# Design review: a minibinder against a PUA-like domain protein

The starting design was a 90-residue helical minibinder against the rRNA small subunit methyltransferase F RNA-binding PUA-like domain-containing protein of Candidatus Korarchaeum cryptofilum.

Target, possibly a single domain: MKEFLEWVKDWFGSEISGVELFPSGKDKIRACSPEAKVEISNVFLRGVYVAKRAPYGFIISIEGSFIIGRSAKRHLVDLSESDFRRWMRGDYIELKLPEKGVYIVRYGEVFAGSGYYDGRVLRNLIPKVRTLEREG

Starting binder: DDIKLLKEVLKLLKSGEADKITPKMVEEVAKIAEKARKELKEEDEDDPEFFRQAAKISGIATELLIWILLGPPLYPGPRPVWEEILRELQ

Modelled complex:
Amino acid sequence: MKEFLEWVKDWFGSEISGVELFPSGKDKIRACSPEAKVEISNVFLRGVYVAKRAPYGFIISIEGSFIIGRSAKRHLVDLSESDFRRWMRGDYIELKLPEKGVYIVRYGEVFAGSGYYDGRVLRNLIPKVRTLEREG
Amino acid sequence: DDIKLLKEVLKLLKSGEADKITPKMVEEVAKIAEKARKELKEEDEDDPEFFRQAAKISGIATELLIWILLGPPLYPGPRPVWEEILRELQ
Repeated sequence: MKEFLEWVKDWFGSEISGVELFPSGKDKIRACSPEAKVEISNVFLRGVYVAKRAPYGFIISIEGSFIIGRSAKRHLVDLSESDFRRWMRGDYIELKLPEKGVYIVRYGEVFAGSGYYDGRVLRNLIPKVRTLEREG
Repeated sequence: DDIKLLKEVLKLLKSGEADKITPKMVEEVAKIAEKARKELKEEDEDDPEFFRQAAKISGIATELLIWILLGPPLYPGPRPVWEEILRELQ
């Protein structure tokens, strides 16, 4: 947990407070409230999924991007409507960013997970939903 | 219907009445967020207002869900004015 919190602070300039972070399974990080305020549905009893470990840092979930992105001072990219449409379809975005690495994506007041910038494109790290083929 | 529920949840959270939010309401807010995100993935360049509405609903529903589960968000500056955004979506 200390590694993730230090990475968030160093890389985004963001601080996460008021929540407990814990490892979940092999490579995931989840958050919960240290002060349980409402008994929540079974789906949310395991905590809110925030991040997944990767070789280049962490992949930030959609919920994680709201939590981290609110106070992010660096590595937050605001997309145009046109680029955000591409992003939500799972596509990469061509743009110029100052550094290689993980960026949180924002469109207006909406955060939409993270991408990896390789120096030319921002690759979409949101898992794509597999399209089921119809028989017909 | 979805807007009405989001308004009710927001009202309860702002008034400090989070204990009145039921597990069913939480599940419905989560479904609204998921539905809005699915709508954003659909390409409809002939109706940009639909896309913008789905984005706002997605953001509001996700924010409220995080507030319910993790407590009031801590912002370094002004927080979003979700009441105004919800009013405009009527």

Binder helix 3 ran along the target, placing Phe51 against target Phe84, Ile66 against target Phe66 and Ile67, and Leu70 in a hydrophobic patch around target Val48. Helix 2 stretched from target Phe44 to Met88, while helix 4 met target Glu109.

All structures and effects on binding were computed predictions, not measurements. Residues below belong to the binder unless marked as the target's.

## Trial 1: E27S + E43K

Glu27 in helix 2 grazed target Ser41, and loop residue Glu43 formed a salt bridge with target Arg89. With both changes in place, predicted binding stayed about level with the start, which remained the current lead. Ser27 made no lasting contact and Lys43 only brushed target Arg85, suggesting that the bridge was dispensable.

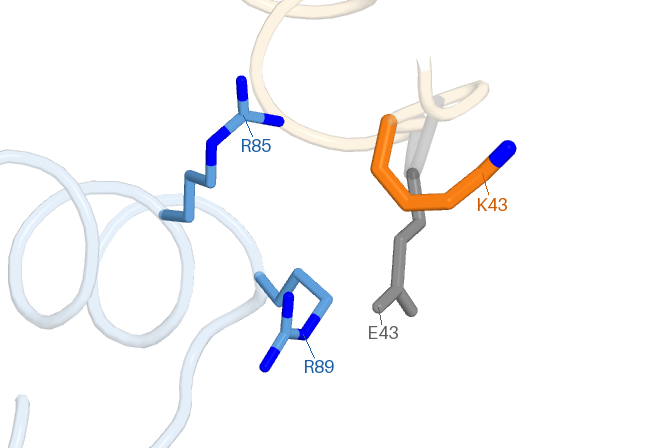
E43K near target Arg85 and Arg89, with the old side chain gray, the new one orange and target residues blue. Each close-up shows one of several predicted models, with close polar atoms joined by dashes; a bond that most other predictions lack is treated as absent in the text.

## Trial 2: P23K + R52Y

Pro23 in helix 2 lightly touched target Glu39 and Ser41, while Arg52 in helix 3 paired with target Glu81. The prediction marked this as probably a worse binder. Tyr52 lost the salt bridge, Lys23 found no partner, and Val26 left target Ile40. Either change could have been responsible.

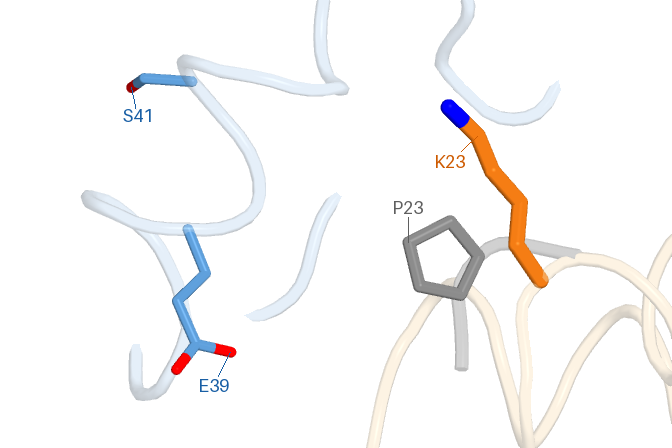
P23K beside target Glu39 and Ser41.

## Trial 3: D19F + P48Y + F51Q + R52N

Loop residue Asp19 had no steady contact. In helix 3, Pro48 skimmed target Glu81 and Arg85, Phe51 rested on both and on target Phe84, and Arg52 bridged to target Glu81. The computed call on binding was strongly unfavorable. No reliable pose emerged. Replacing aromatic packing with a polar glutamine was one plausible cause among several.

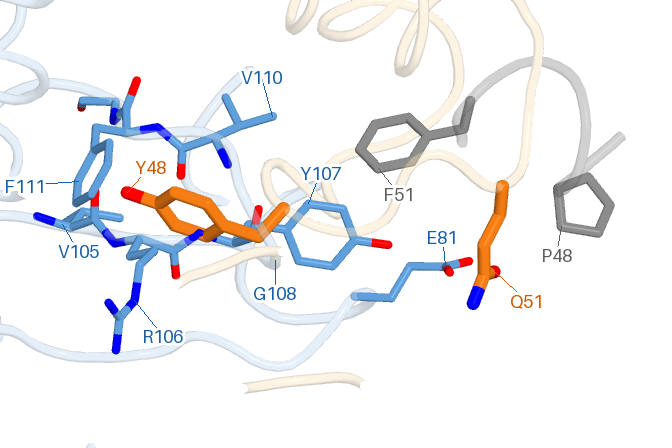
F51Q + P48Y laid onto the earlier pose, near target Glu81, Tyr107 and Val110.

## Trial 4: A55V + I68R

In helix 3, Ala55 sat against target Tyr107, and Ile68 just reached target Ile40. With these changes, predicted binding fell sharply. The binder could not be placed confidently. Valine may have crowded a tight spot, or arginine may have brought charge to a nonpolar surface.

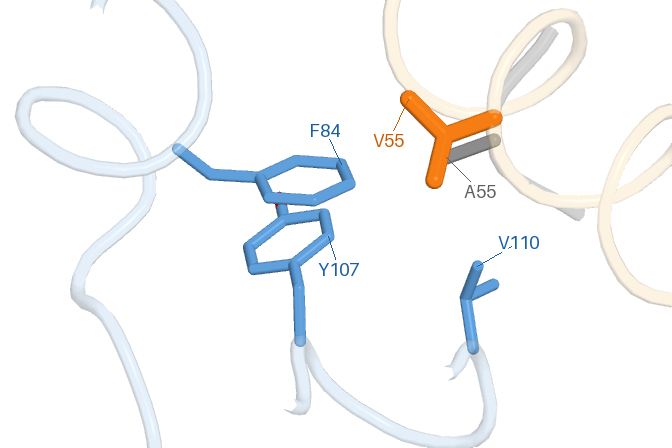
A55V laid onto the earlier pose, with target Phe84, Tyr107 and Val110.

## Trial 5: E27N + L40V + E45K + L70K

Glu27 and loop residue Glu45 had marginal contacts, Leu40 in helix 2 met target Met88, and Leu70 nestled among target Val19, Ala31, Cys32, Val48 and Ile67. The variant was predicted to be a much worse binder. It had no dependable pose. Burying lysine in Leu70's hydrophobic patch was the likeliest problem, though this was not isolated.

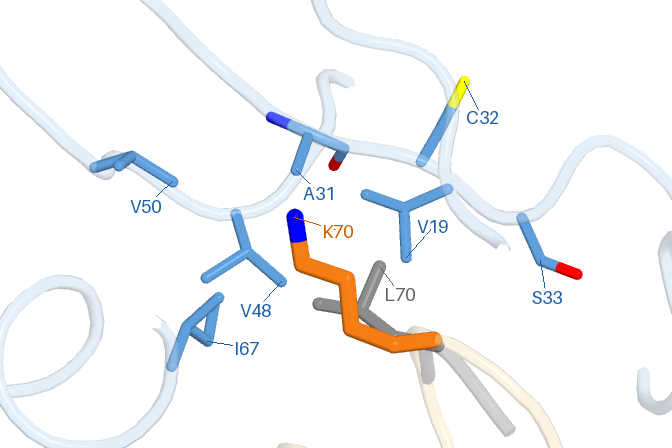
L70K laid onto the earlier pose, among target Val19, Ala31, Cys32, Val48 and Ile67.

## Trial 6: D19E + E45D + G59A + L74F

Asp19 was free, Glu45 grazed target Arg85, Gly59 in helix 3 lay near target Phe66 and Val110, and loop residue Leu74 leaned on target Ser17. The modelled effect on binding was unfavorable. Ala59 packed against target Phe66 and Val110, and Phe74 against target Val19 and Ile67, but Pro76 and Pro80 left target Ser71 and Glu109. The added bulk may have displaced the loop.

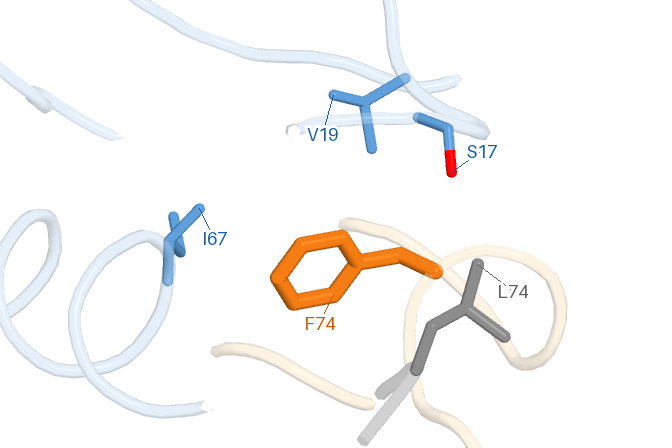
L74F near target Ser17, Val19 and Ile67, with the old binder laid onto the new pose.

## Trial 7: D44S + R52H

Loop residue Asp44 brushed target Arg85, and Arg52 held its salt bridge to target Glu81. With both replaced, predicted binding hardly moved, and the lead was unchanged. Neither new residue kept a steady contact, while Arg37 gained packing against target Met88. The Arg52 bridge therefore appeared nonessential.

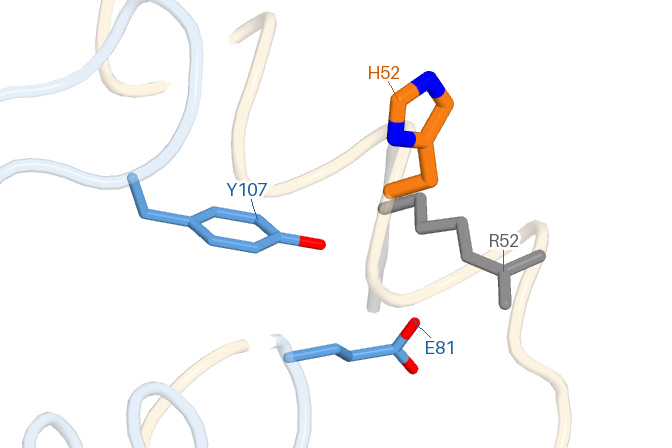
R52H beside target Glu81 and Tyr107.

## Trial 8: Y75F + I85V

Loop residue Tyr75 packed against and hydrogen-bonded to target Arg70, and Ile85 in helix 4 skimmed target Glu109. The prediction read as probably neutral, and the pair was not kept. Lacking the hydroxyl, Phe75 rested on target Ile67, which may have offset the lost bond. Val85 remained peripheral.

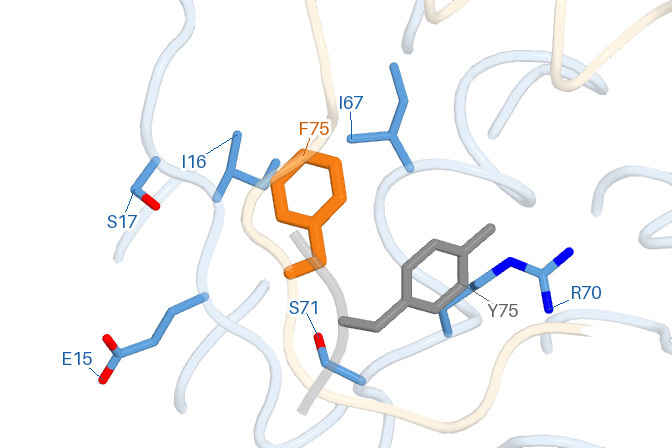
Y75F with target Ser17, Ile67, Arg70 and Ser71.

## Trial 9: A18I + R52T

Loop residue Ala18 lightly touched target Val38, and Arg52 paired with target Glu81. The computed verdict was strongly unfavorable. No trustworthy pose resulted. Since trial 7 tolerated losing the bridge, isoleucine's bulk or threonine's low helix propensity seemed a likelier cause.

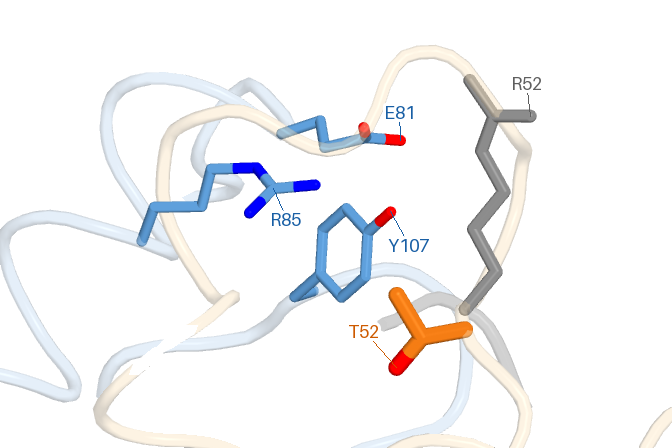
R52T laid onto the earlier pose, near target Glu81, Arg85 and Tyr107.

## Trial 10: K31E + L40V

In helix 2, Lys31 had no lasting contact, and Leu40 lay against target Met88. With K31E + L40V in place, predicted binding rose, and this became the current lead. Val40 kept that packing and Glu31 stayed free, while Ala30 reached target Leu132 and Glu34 formed a salt bridge with target Arg130. The helix may have settled differently through either change.

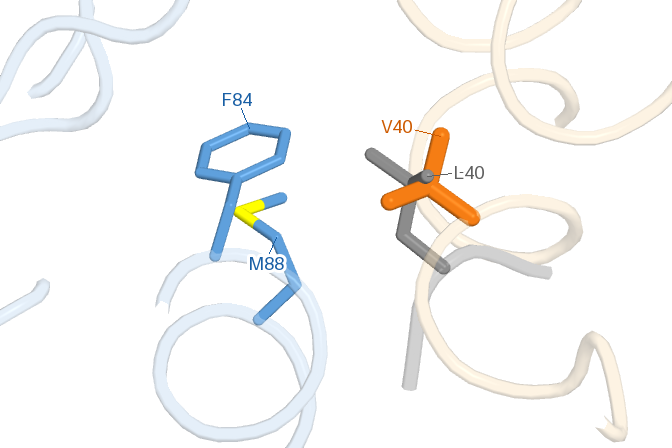
L40V beside target Phe84 and Met88.

## Trial 11: I21V + L69M + L70R + R79Q

In the current lead's loops, Ile21 rested on target Val38 and Arg79 grazed target Arg70. In helix 3, Leu69 met target Val48 and Leu70 filled its hydrophobic patch. The prediction pointed to a far worse binder. No pose was convincing. As in trial 5, a charge at position 70 was the main suspect.

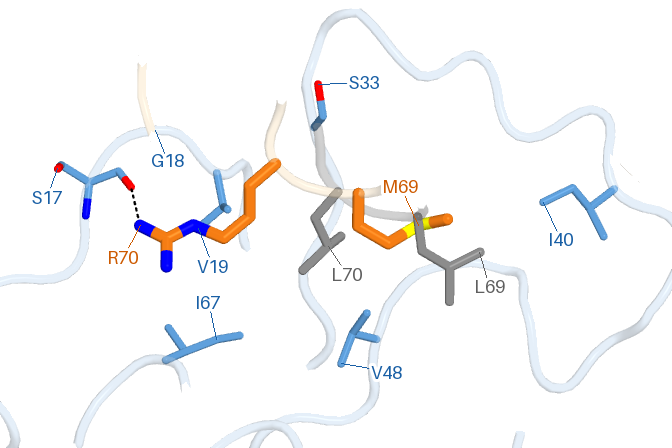
L70R + L69M near target Val19, Ile40, Val48 and Ile67.

## Trial 12: I21V + I68W

Ile21 and Ile68 both pressed against target Val38. The predicted effect on binding was strongly unfavorable. The variant found no reliable placement. Tryptophan may have been too large here, although I21V, shared with trial 11, could not be cleared.

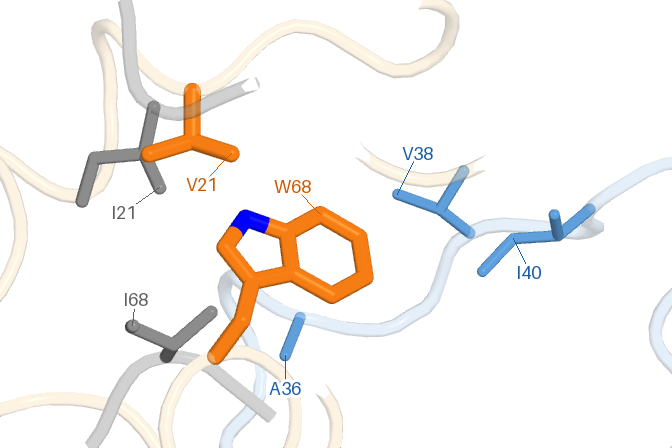
I68W + I21V with target Ala36, Val38 and Ile40.

## Trial 13: K38R + L74G

Lys38 in helix 2 was free of the target, while Leu74 touched target Gly18 and made a backbone hydrogen bond to target Ser17. With K38R + L74G added, predicted binding rose, and the variant became the current lead. Arg38 stayed free and Gly74 kept only faint contacts, but Pro73 reached target Glu35, Tyr75 target Val19, and Glu63 target Phe66. Glu34 lost its bridge. Glycine's flexibility may have let the loop fit better, though it was not tested alone.

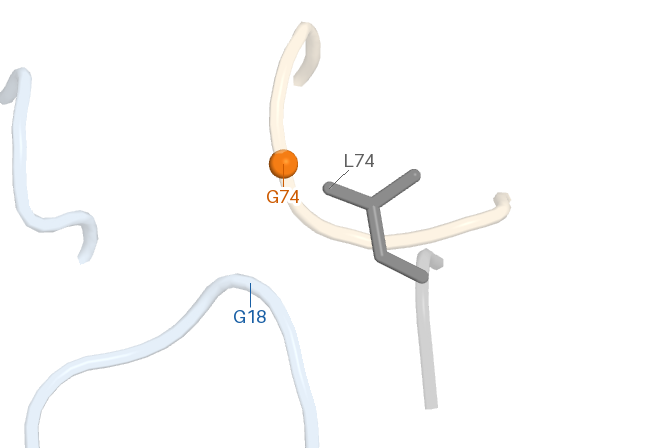
L74G near target Gly18, with the old binder laid onto the new pose.

## Trial 14: P48S + P73K

Pro48 brushed target Glu81 and Arg85, and loop residue Pro73 lay on target Glu35. The modelled result was probably a worse binder. Ser48 hydrogen-bonded to target Glu81, Lys73 touched target Glu35 without a salt bridge, and Tyr75 traded target Val19 for a hydrogen bond to target Arg70. These contacts did not explain the decline.

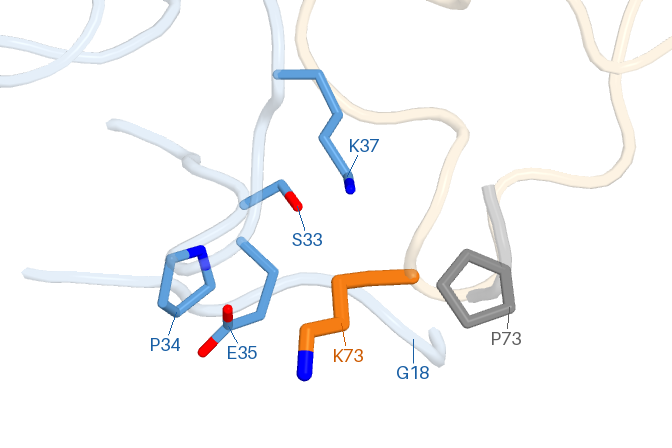
P73K near target Ser33, Pro34, Glu35 and Lys37.

## Trial 15: E45D + E63A

Glu45 rested on target Arg85, while Glu63 in helix 3 lay against target Phe66 and formed a salt bridge with target Arg70. The computed call was strongly unfavorable. Asp45 gained bridges to target Arg85 and Arg89, but Ala63 kept only its packing. Gly77 lost its backbone bond to target Arg70, and Tyr75 left target Val19 and Ile67. Glu63 may have been positioning that arginine for the loop, although E45D could also have contributed.

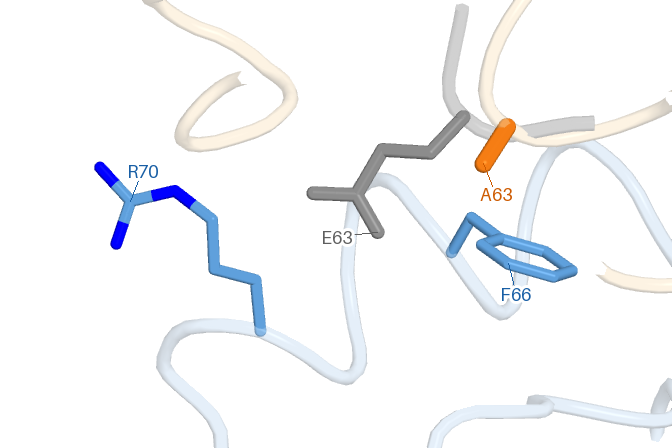
E63A with target Phe66 and Arg70.

## Trial 16: E28R + E43V + I66L + P73K

Glu28 in helix 2 had no partner, and Glu43 made backbone hydrogen bonds to target Arg85 and Arg89. Ile66 packed against target Glu63, Phe66 and Ile67, and Pro73 against target Glu35. With these changes, predicted binding rose, and the variant became the current lead.

Leu66 additionally reached target Val48, and Lys73 formed a salt bridge with target Glu35. Arg28 stayed free and Val43 only grazed target Arg85. Elsewhere, Glu34 bridged to target Arg130, and Arg37 to target Glu63. Fuller packing and charge pairing plausibly helped together, though trial 14 suggested that any benefit from Lys73 depended on context.

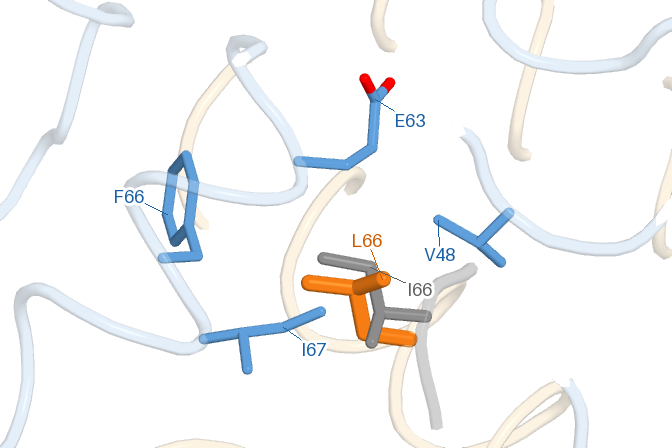
I66L among target Val48, Glu63, Phe66 and Ile67.

## Trial 17: F51L + L70F

Phe51 lay against target Glu81, Phe84, Arg85 and Tyr107, and Leu70 occupied its usual patch. The prediction indicated a worse binder. Leu51 lost both aromatic partners. Phe70 stayed in the patch, but Leu66 and Leu69 came away from target Val48. Position 51 may have become too small, position 70 too large, or both.

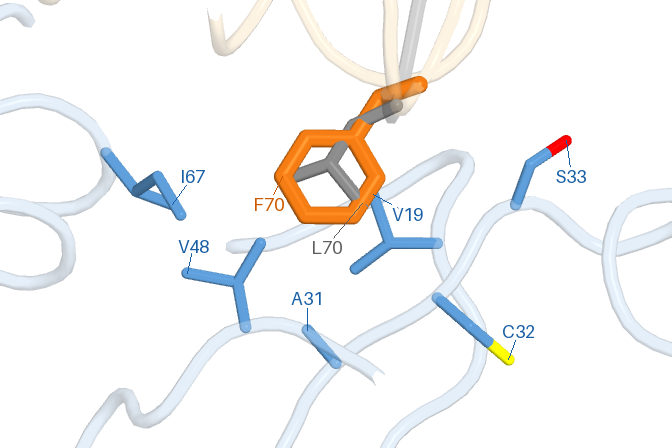
L70F among target Val19, Ala31, Cys32, Ser33, Val48 and Ile67.

## The final design

The best design came from trial 16 and was predicted to bind far better than the start. It carried E28R + K31E + K38R + L40V + E43V + I66L + P73K + L74G.

Final binder: DDIKLLKEVLKLLKSGEADKITPKMVERVAEIAEKARREVKEVDEDDPEFFRQAAKISGIATELLLWILLGPKGYPGPRPVWEEILRELQ

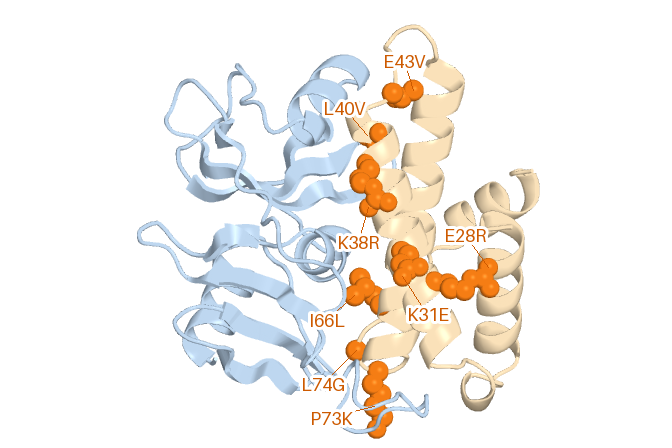
The final complex, with the target pale blue, the binder pale orange and side chains changed from the start as orange spheres.

## What this target wanted

The predictions favored a closely fitted hydrophobic face on helix 3: leucines at 66, 69 and 70 around target Val48, aromatic Phe51 against target Phe84 and Tyr107, and a small Ala55. Around it, they favored salt bridges from Glu63 to target Arg70, Glu34 to target Arg130, Arg37 to target Glu63, and Lys73 to target Glu35. Compact Val40 and flexible Gly74 accompanied gains, whereas the bridges from positions 43 and 52 looked expendable.

The predictions disfavored variants with charge or extra bulk at 68 or 70, no ring at 51, or no acid at 63. Because changes always came in groups, each of these preferences remained an inference.